The binder covers a patch of strands, loops and a short stretch of helix on the peptide methionine sulfoxide reductase MsrA from Hymenobacter, where small and aromatic side chains lie among several arginines.

Target sequence: MRFVFLAFCQRRVLAGLLLGSLLLPAPLHAQSDRSTAGPAPTDTRGLAVATFGGGCFWSFEEIFEELRGVQAVVAGYSGGKVRNPSYEEVCSATTGHAESVQVYYDPRQLSYQTLLEVFLLGAHDPTTRNRQGPDAGPQYRSVAFYRTPQERQLIEAAIRRVDASHHYSSPVVTQVAAFTAFWPAESYHQGYYRLHPENPYLRHVSQPKVEKFRKAFPDRLKATAVL

Starting nanobody (VHH): EVQLVESGGGVVQPGRSLRLSCAASGFSLDDYVMHWVRQAPGKGLEWIGVINFVDELLYNPSLKSLVTISRDDSTNTLYLQMNSLRAEDTAIYYCARMDLDSESSFFDYWGKGTLVTVSS

Co-folded model of the target and the binder:
Amino acid sequence: MRFVFLAFCQRRVLAGLLLGSLLLPAPLHAQSDRSTAGPAPTDTRGLAVATFGGGCFWSFEEIFEELRGVQAVVAGYSGGKVRNPSYEEVCSATTGHAESVQVYYDPRQLSYQTLLEVFLLGAHDPTTRNRQGPDAGPQYRSVAFYRTPQERQLIEAAIRRVDASHHYSSPVVTQVAAFTAFWPAESYHQGYYRLHPENPYLRHVSQPKVEKFRKAFPDRLKATAVL
Amino acid sequence: EVQLVESGGGVVQPGRSLRLSCAASGFSLDDYVMHWVRQAPGKGLEWIGVINFVDELLYNPSLKSLVTISRDDSTNTLYLQMNSLRAEDTAIYYCARMDLDSESSFFDYWGKGTLVTVSS
């Protein structure tokens, strides 16, 4: 069955299973006090910023980190009204937040329109409402956050182009939402994909998503991305 | 009850600086995303910039070297600092509140505007 590979906050949905426990947040917390990949850059001069949600932010963070022109990616929460939420609060599905990434990029190397293409076509399935693969709940929704009128227009145009292309058998259901604030996730979430290669969720859920992205956008990868 | 009142406009010489104010009432600025927009005579609206819940800023690239947005939560006032003013900066300047809950309109409330005339 499909009960084995849930993220921590999804455990109670499948209460009939063992489960274990495979994740011990406390031990991981203690062991991940060190600096992780993907903190916000200290110098953003000349960088642009975008914020997206599309399921579990572990794989989403890695995907955008591998994209040429991206300088930093921060995993976090956005779209809800609760300020400073914890991971546990977001997992309750009551805060209105989505698991999200904030992408800092060099607009001379990477356009917002190309970033939207990667988001819609390479980074996640934008056709499932309040779900991404095995992860169910509004915190896993597909969402693009706009900061300006132009960004809103560009997101809407990108969605129309993807729908018109018939790339997916179902319509894009990405929420087009006003950006209010981005709340960085706890430090142990940052760079999680790279730091935990033996995690079963990463191996069975996240790694296939990353590999699919690499195949879809091979000409857009950083030189350091694994092929 | 939601009100936005701009002030600080007037006639100013080219090269000078000017600070505009936007007094908000009926809501707290730190719970909303706020924008500055302008309209030059006979032109459409031009977006200037935005300040979010945590004071993160984004500017129109063509204006970013000329403007600074700030707010004072203790007085519930939004500011636009404009420097090195030029004749093409003559416009009515508006503060506007971003609509967080509707898809029909980008802004849900506007001020009446304040006129800035840059004239030698």

Numbering is sequential along each chain. The patch consists mainly of target Tyr146 to Arg152 and Gln175 to Trp183, together with Arg83. All structures and effects on binding described here come from computation, not experiment. Each candidate is compared with the parent sequence, the best design up to that point.

## Candidate 1

Binder Asn52 to Tyr in CDR2 accompanies Leu100 to Val in CDR3. Both original residues touch target Thr180, and Asn52 hydrogen-bonds to its backbone. The pair is predicted to be very harmful, and no reliable pose emerges. A tyrosine ring may be too bulky beside this loop.

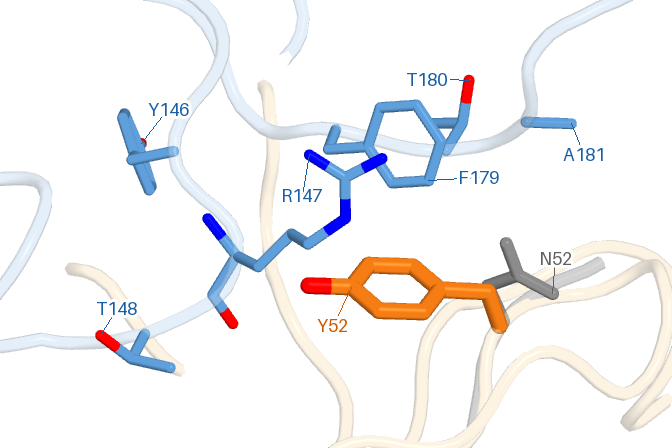
Asn52 to Tyr is overlaid on the parent pose near target Thr180, with the old side chain gray, the new one orange and target residues blue. Throughout, dashed lines are the polar contacts of just the one model drawn; the text follows the consensus of the predictions, so the two can differ.

## Candidate 2

CDR3 takes Glu103 to Leu and Phe106 to Leu. The backbone of Glu103 hydrogen-bonds to target Arg152, while Phe106 rests against target Tyr146, Thr148 and Pro149. This candidate comes out behind in the prediction, its placement uncertain. Leucine plausibly covers those three residues less well than a flat ring.

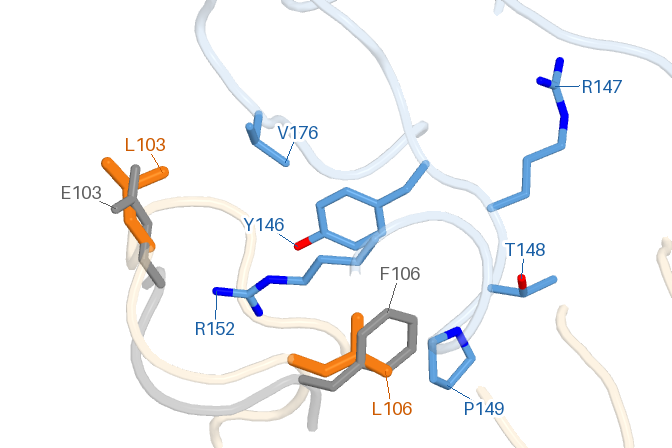
Phe106 to Leu and Glu103 to Leu appear with target Tyr146, Pro149 and Arg152.

## Candidate 3

Binder Val50 to Glu alters a residue that grazes target Arg147, and Phe106 to Lys replaces the ring against Tyr146, Thr148 and Pro149. A large predicted loss follows, without a dependable pose. Burying either new charge could be costly.

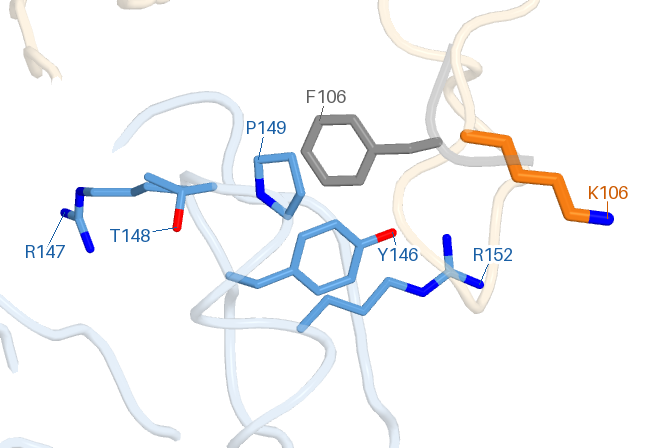
Phe106 to Lys is laid onto the parent pose beside target Tyr146 and Pro149.

## Candidate 4

Binder Val54 to Ile is paired with Glu103 to Leu. Val54 touches target Ala181 and Trp183, and Glu103 makes the backbone bond to Arg152. The pair is expected to enhance affinity, and both mutations enter the parent sequence.

Ile54 lies against target Trp183, Leu103 keeps the backbone bond, and binder Asp31 gains a salt bridge to target Arg83. Isoleucine's extra carbon may suit the tryptophan face, though either mutation could be responsible. The tolerance of Leu103 here points to Leu106 as the trouble in candidate 2.

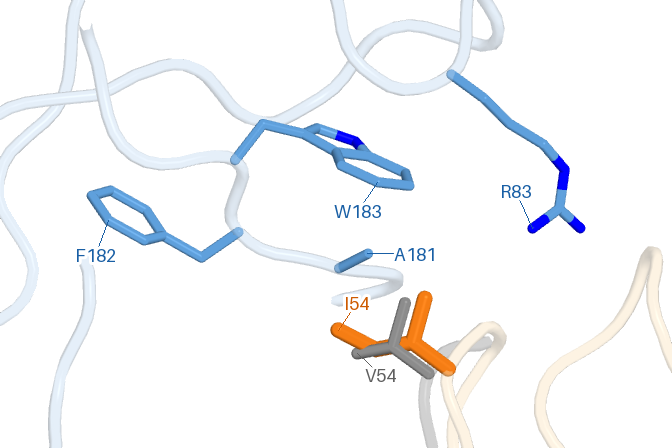
Val54 to Ile is shown with target Ala181 and Trp183.

## Candidate 5

The CDR3 mutations are Ser102 to Leu, at a faint contact with target Tyr146, and Leu103 to Gln, at the backbone bond to Arg152. This candidate is predicted to bind much more weakly and cannot be placed reliably. Glutamine could make the same backbone bond, so the contacts offer no clear explanation.

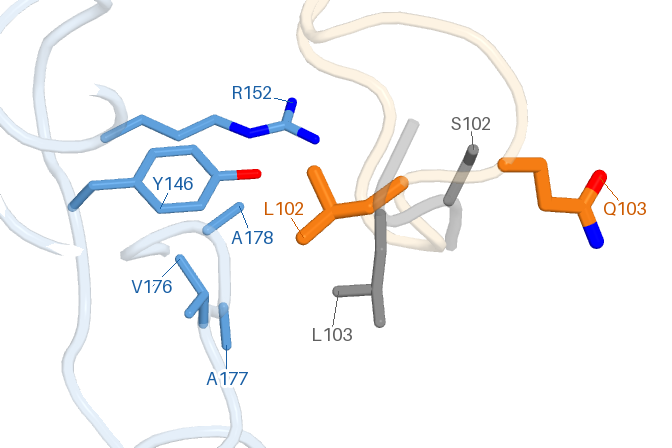
Leu103 to Gln and Ser102 to Leu are overlaid on the parent pose near target Tyr146 and Arg152.

## Candidate 6

Binder Asn52 to Gln lengthens the amide bonded to the backbone of target Thr180, while Asp99 to Trp enlarges a residue skimming Tyr146 and Ala178. Predicted affinity falls sharply, and the pose is unresolved. Either larger side chain may lack room.

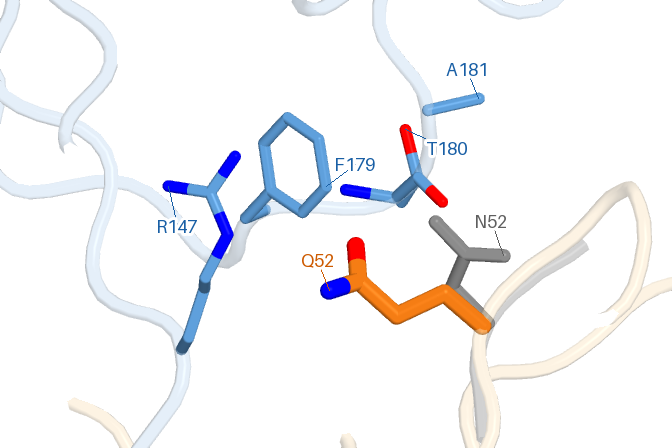
Asn52 to Gln is set on the parent pose beside target Thr180.

## Candidate 7

His35 to Ala in CDR1 comes with Ile54 to Leu in CDR2. The histidine only brushes target Arg147, and the isoleucine meets Trp183. Together the mutations are predicted to be very harmful, leaving no trustworthy pose. His35 may support the binding loops, or leucine's different branching may fit the tryptophan poorly.

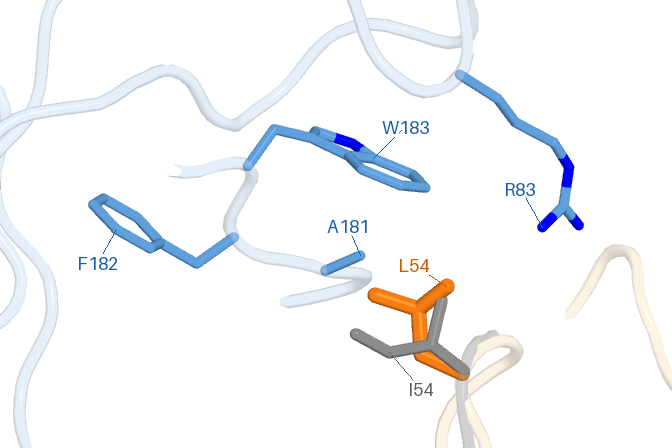
Ile54 to Leu is superimposed on the parent pose near target Ala181 and Trp183.

## Candidate 8

Binder Val33 to Gln changes a contact with target Thr180, and Ser104 to Asp changes a marginal one with Arg152. The candidate comes out far behind in the prediction, with no settled pose. Losing compact nonpolar packing on Thr180 might outweigh any attraction between aspartate and arginine.

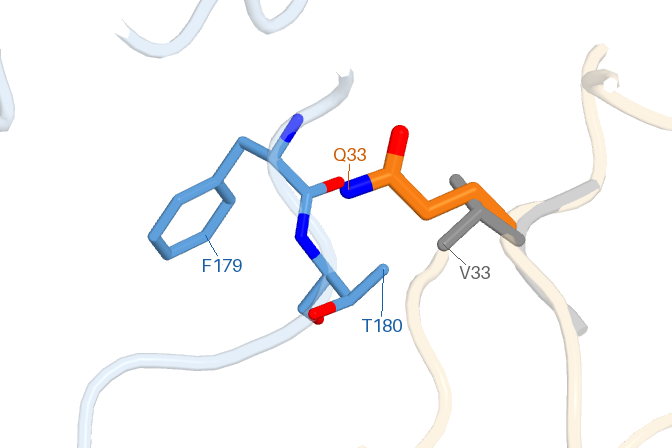
Val33 to Gln is laid onto the parent pose by target Phe179 and Thr180.

## Candidate 9

Binder Val50 to Trp and Ser104 to Thr enlarge residues that scarcely reach target Arg147 and Arg152, respectively. They are expected to reduce affinity greatly, and the new contacts are uncertain. Crowding by tryptophan seems plausible, since a light contact need not mean spare room.

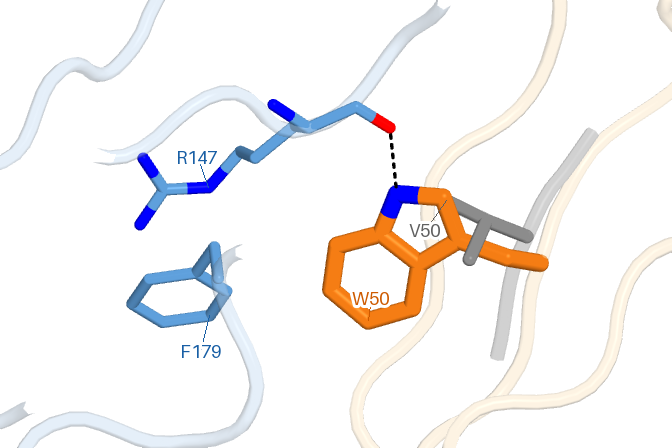
Val50 to Trp appears with target Arg147 and Phe179.

## Candidate 10

Binder Leu58 to Ile is combined with Phe106 to Tyr. Leu58 lies along target Arg147, and Phe106 in this parent touches Tyr146, Thr148, Pro149 and Arg152. The predicted loss is large, with no convincing pose. Both changes are chemically modest, suggesting that at least one site demands a precise fit.

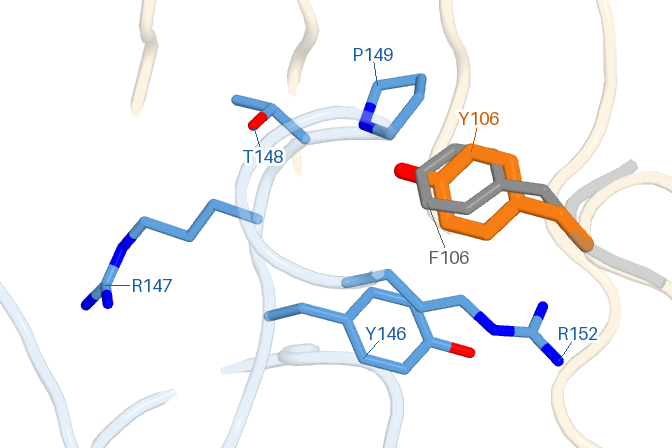
Phe106 to Tyr is overlaid on the parent pose among target Tyr146, Thr148 and Pro149.

## Candidate 11

Binder Phe53 to Ile joins Leu100 to Val. Phe53 contacts target Thr180 and Ala181 and shares a backbone-to-backbone hydrogen bond with Thr180, which Leu100 also touches. This candidate is predicted to bind much more tightly and becomes the parent sequence.

Ile53 preserves the packing and the bond, Val100 reaches target Ala178 as well as Thr180, and binder Asp101 gains a salt bridge to target Lys81. Smaller, beta-branched side chains may let the loops settle closer to these small target residues, although the credit cannot be divided. Val100 also appears in candidate 1, making Tyr52 the likelier problem there.

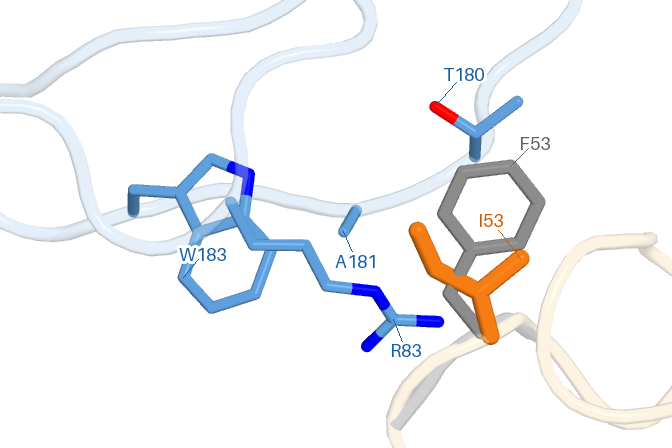
Phe53 to Ile is shown beside target Thr180 and Ala181.

## Candidate 12

Binder Asp31 to Asn neutralizes the salt-bridge partner of target Arg83, and Leu58 to Val shortens the side chain against Arg147. The result is a large predicted loss. Asn31 now hardly reaches Arg83, and Val58 only grazes target Arg147 and Thr148. Lost charge pairing and thinner packing could each contribute.

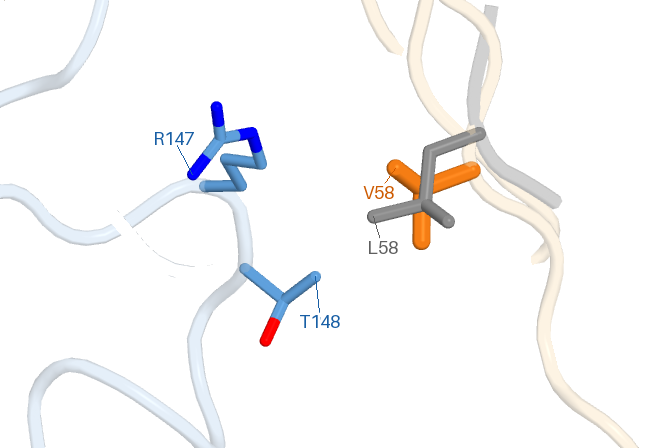
Leu58 to Val appears with target Arg147 and Thr148.

## Candidate 13

The binder mutations are Asp30 to Lys and Asp101 to Ala. Asp30 bonds through its backbone to target Arg83, and Asp101 pairs with Lys81. The combination is predicted to be helpful, and both mutations carry forward.

Lys30 retains the backbone bond, Ala101 has no consistent target contact, and binder Asn52 loses its hydrogen bond to target Thr180. These contacts do not explain the gain.

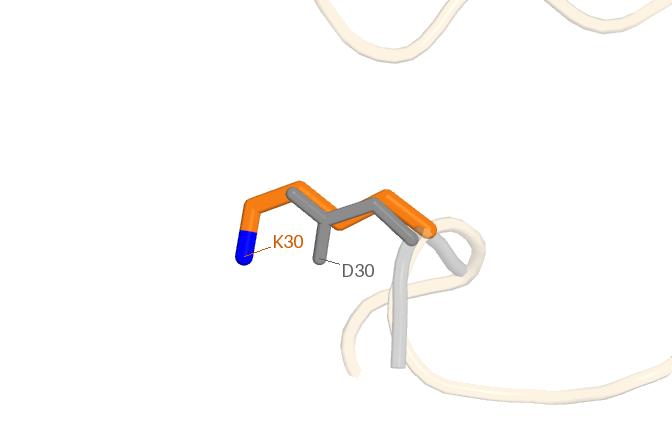
Asp30 to Lys is shown with no target residue near enough to draw.

## Candidate 14

Binder Ile54 to Val trims the residue on target Ala181 and Trp183, while Phe106 to Tyr adds a hydroxyl to the ring on Tyr146, Thr148 and Pro149. The candidate is predicted to bind far more weakly.

Both positions keep their partners, and Tyr106 adds hydrogen bonds to the backbone of target Arg147 and Thr148. However, binder Val100 loses contact with target Thr180, as does binder Leu103 with target Ala177. Accommodating the hydroxyl may shift CDR3 at the expense of packing, though Val54 could share the blame.

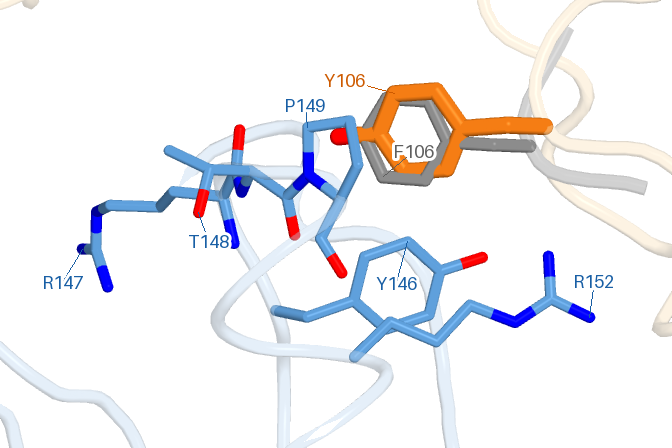
Phe106 to Tyr is shown with target Tyr146, Arg147, Thr148 and Pro149.

## Candidate 15

Binder Ile53 to Tyr puts a ring at the contact with target Thr180 and Ala181, and Phe106 to Met removes the one against Tyr146, Thr148 and Pro149. The pair is expected to reduce affinity steeply, and its pose is doubtful. Tyrosine may be too large for the first site, or methionine too flexible for the second.

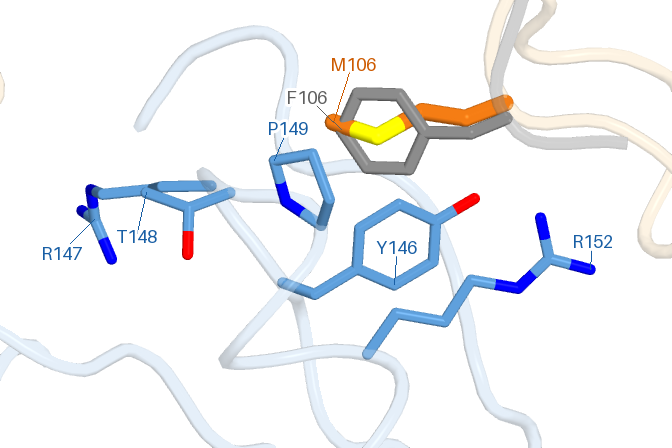
Phe106 to Met appears beside target Tyr146, Thr148 and Pro149.

## Candidate 16

CDR3 takes Met98 to Tyr and Phe106 to Trp. Both original residues touch target Tyr146, with Met98 also on Ala178 and Phe106 on Thr148 and Pro149. The prediction puts this candidate far behind, without a credible pose. Two enlarged side chains probably crowd the area around Tyr146.

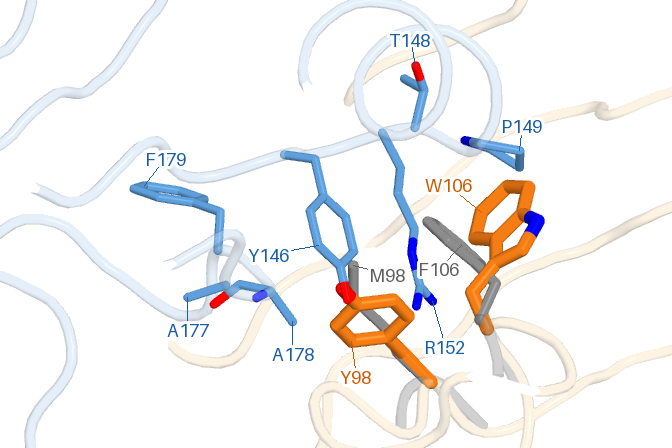
Phe106 to Trp and Met98 to Tyr are laid onto the parent pose around target Tyr146 and Ala178.

## Candidate 17

Binder Ile53 to Tyr comes with Ser104 to Tyr. Ile53 sits against target Thr180 and Ala181, while Ser104 just reaches Arg152. These mutations are predicted to be very harmful, and no clear pose results. Added bulk at either position could hold the loops off the surface.

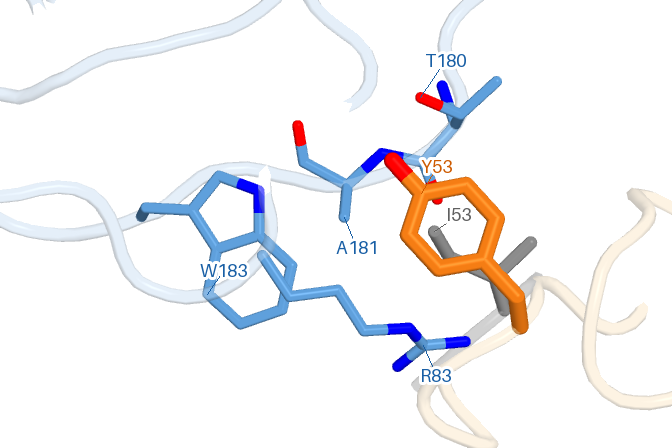
Ile53 to Tyr is superimposed on the parent pose near target Thr180 and Ala181.

## What the predictions favor

Candidate 13 is the best of the series, predicted to bind much more tightly than the start. It carries Asp30 to Lys, Phe53 to Ile, Val54 to Ile, Leu100 to Val, Asp101 to Ala and Glu103 to Leu.

Final sequence: EVQLVESGGGVVQPGRSLRLSCAASGFSLKDYVMHWVRQAPGKGLEWIGVINIIDELLYNPSLKSLVTISRDDSTNTLYLQMNSLRAEDTAIYYCARMDVASLSSFFDYWGKGTLVTVSS

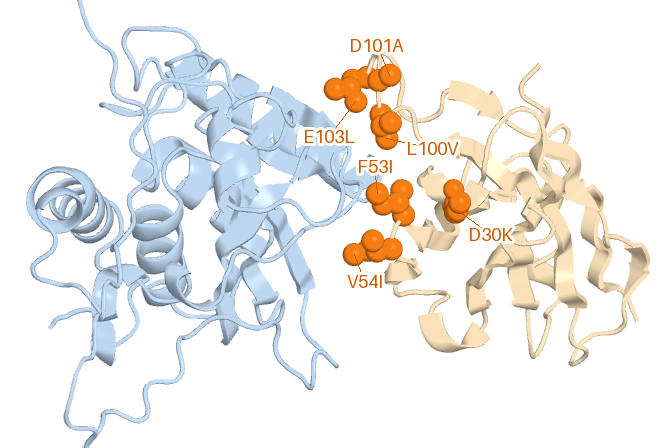
The final complex shows the target in pale blue and the binder in pale orange, with side chains that differ from the start as orange spheres.

The predictions favor close-fitting nonpolar side chains, though paired mutations make each positional preference an inference. The target stretch from Ala177 to Trp183 suits aliphatic binder residues: valine at 33 and 100, isoleucine at 53 and 54, and leucine at 103. Target Tyr146 to Pro149 is covered by binder Trp47, Leu58, Met98 and Phe106. Position 106 appears to need a plain phenyl ring, since every candidate replacing it falls behind.

Backbone hydrogen bonds tie binder position 30 to target Arg83, and positions 103 and 105 to Arg152. Binder Asp31 looks worth keeping, whereas the salt bridge from position 101 is dispensable. The predictions argue against charge at binder positions 50 and 106, extra bulk at 50, 52, 53, 98 and 104, and trading established packing for new hydrogen bonds.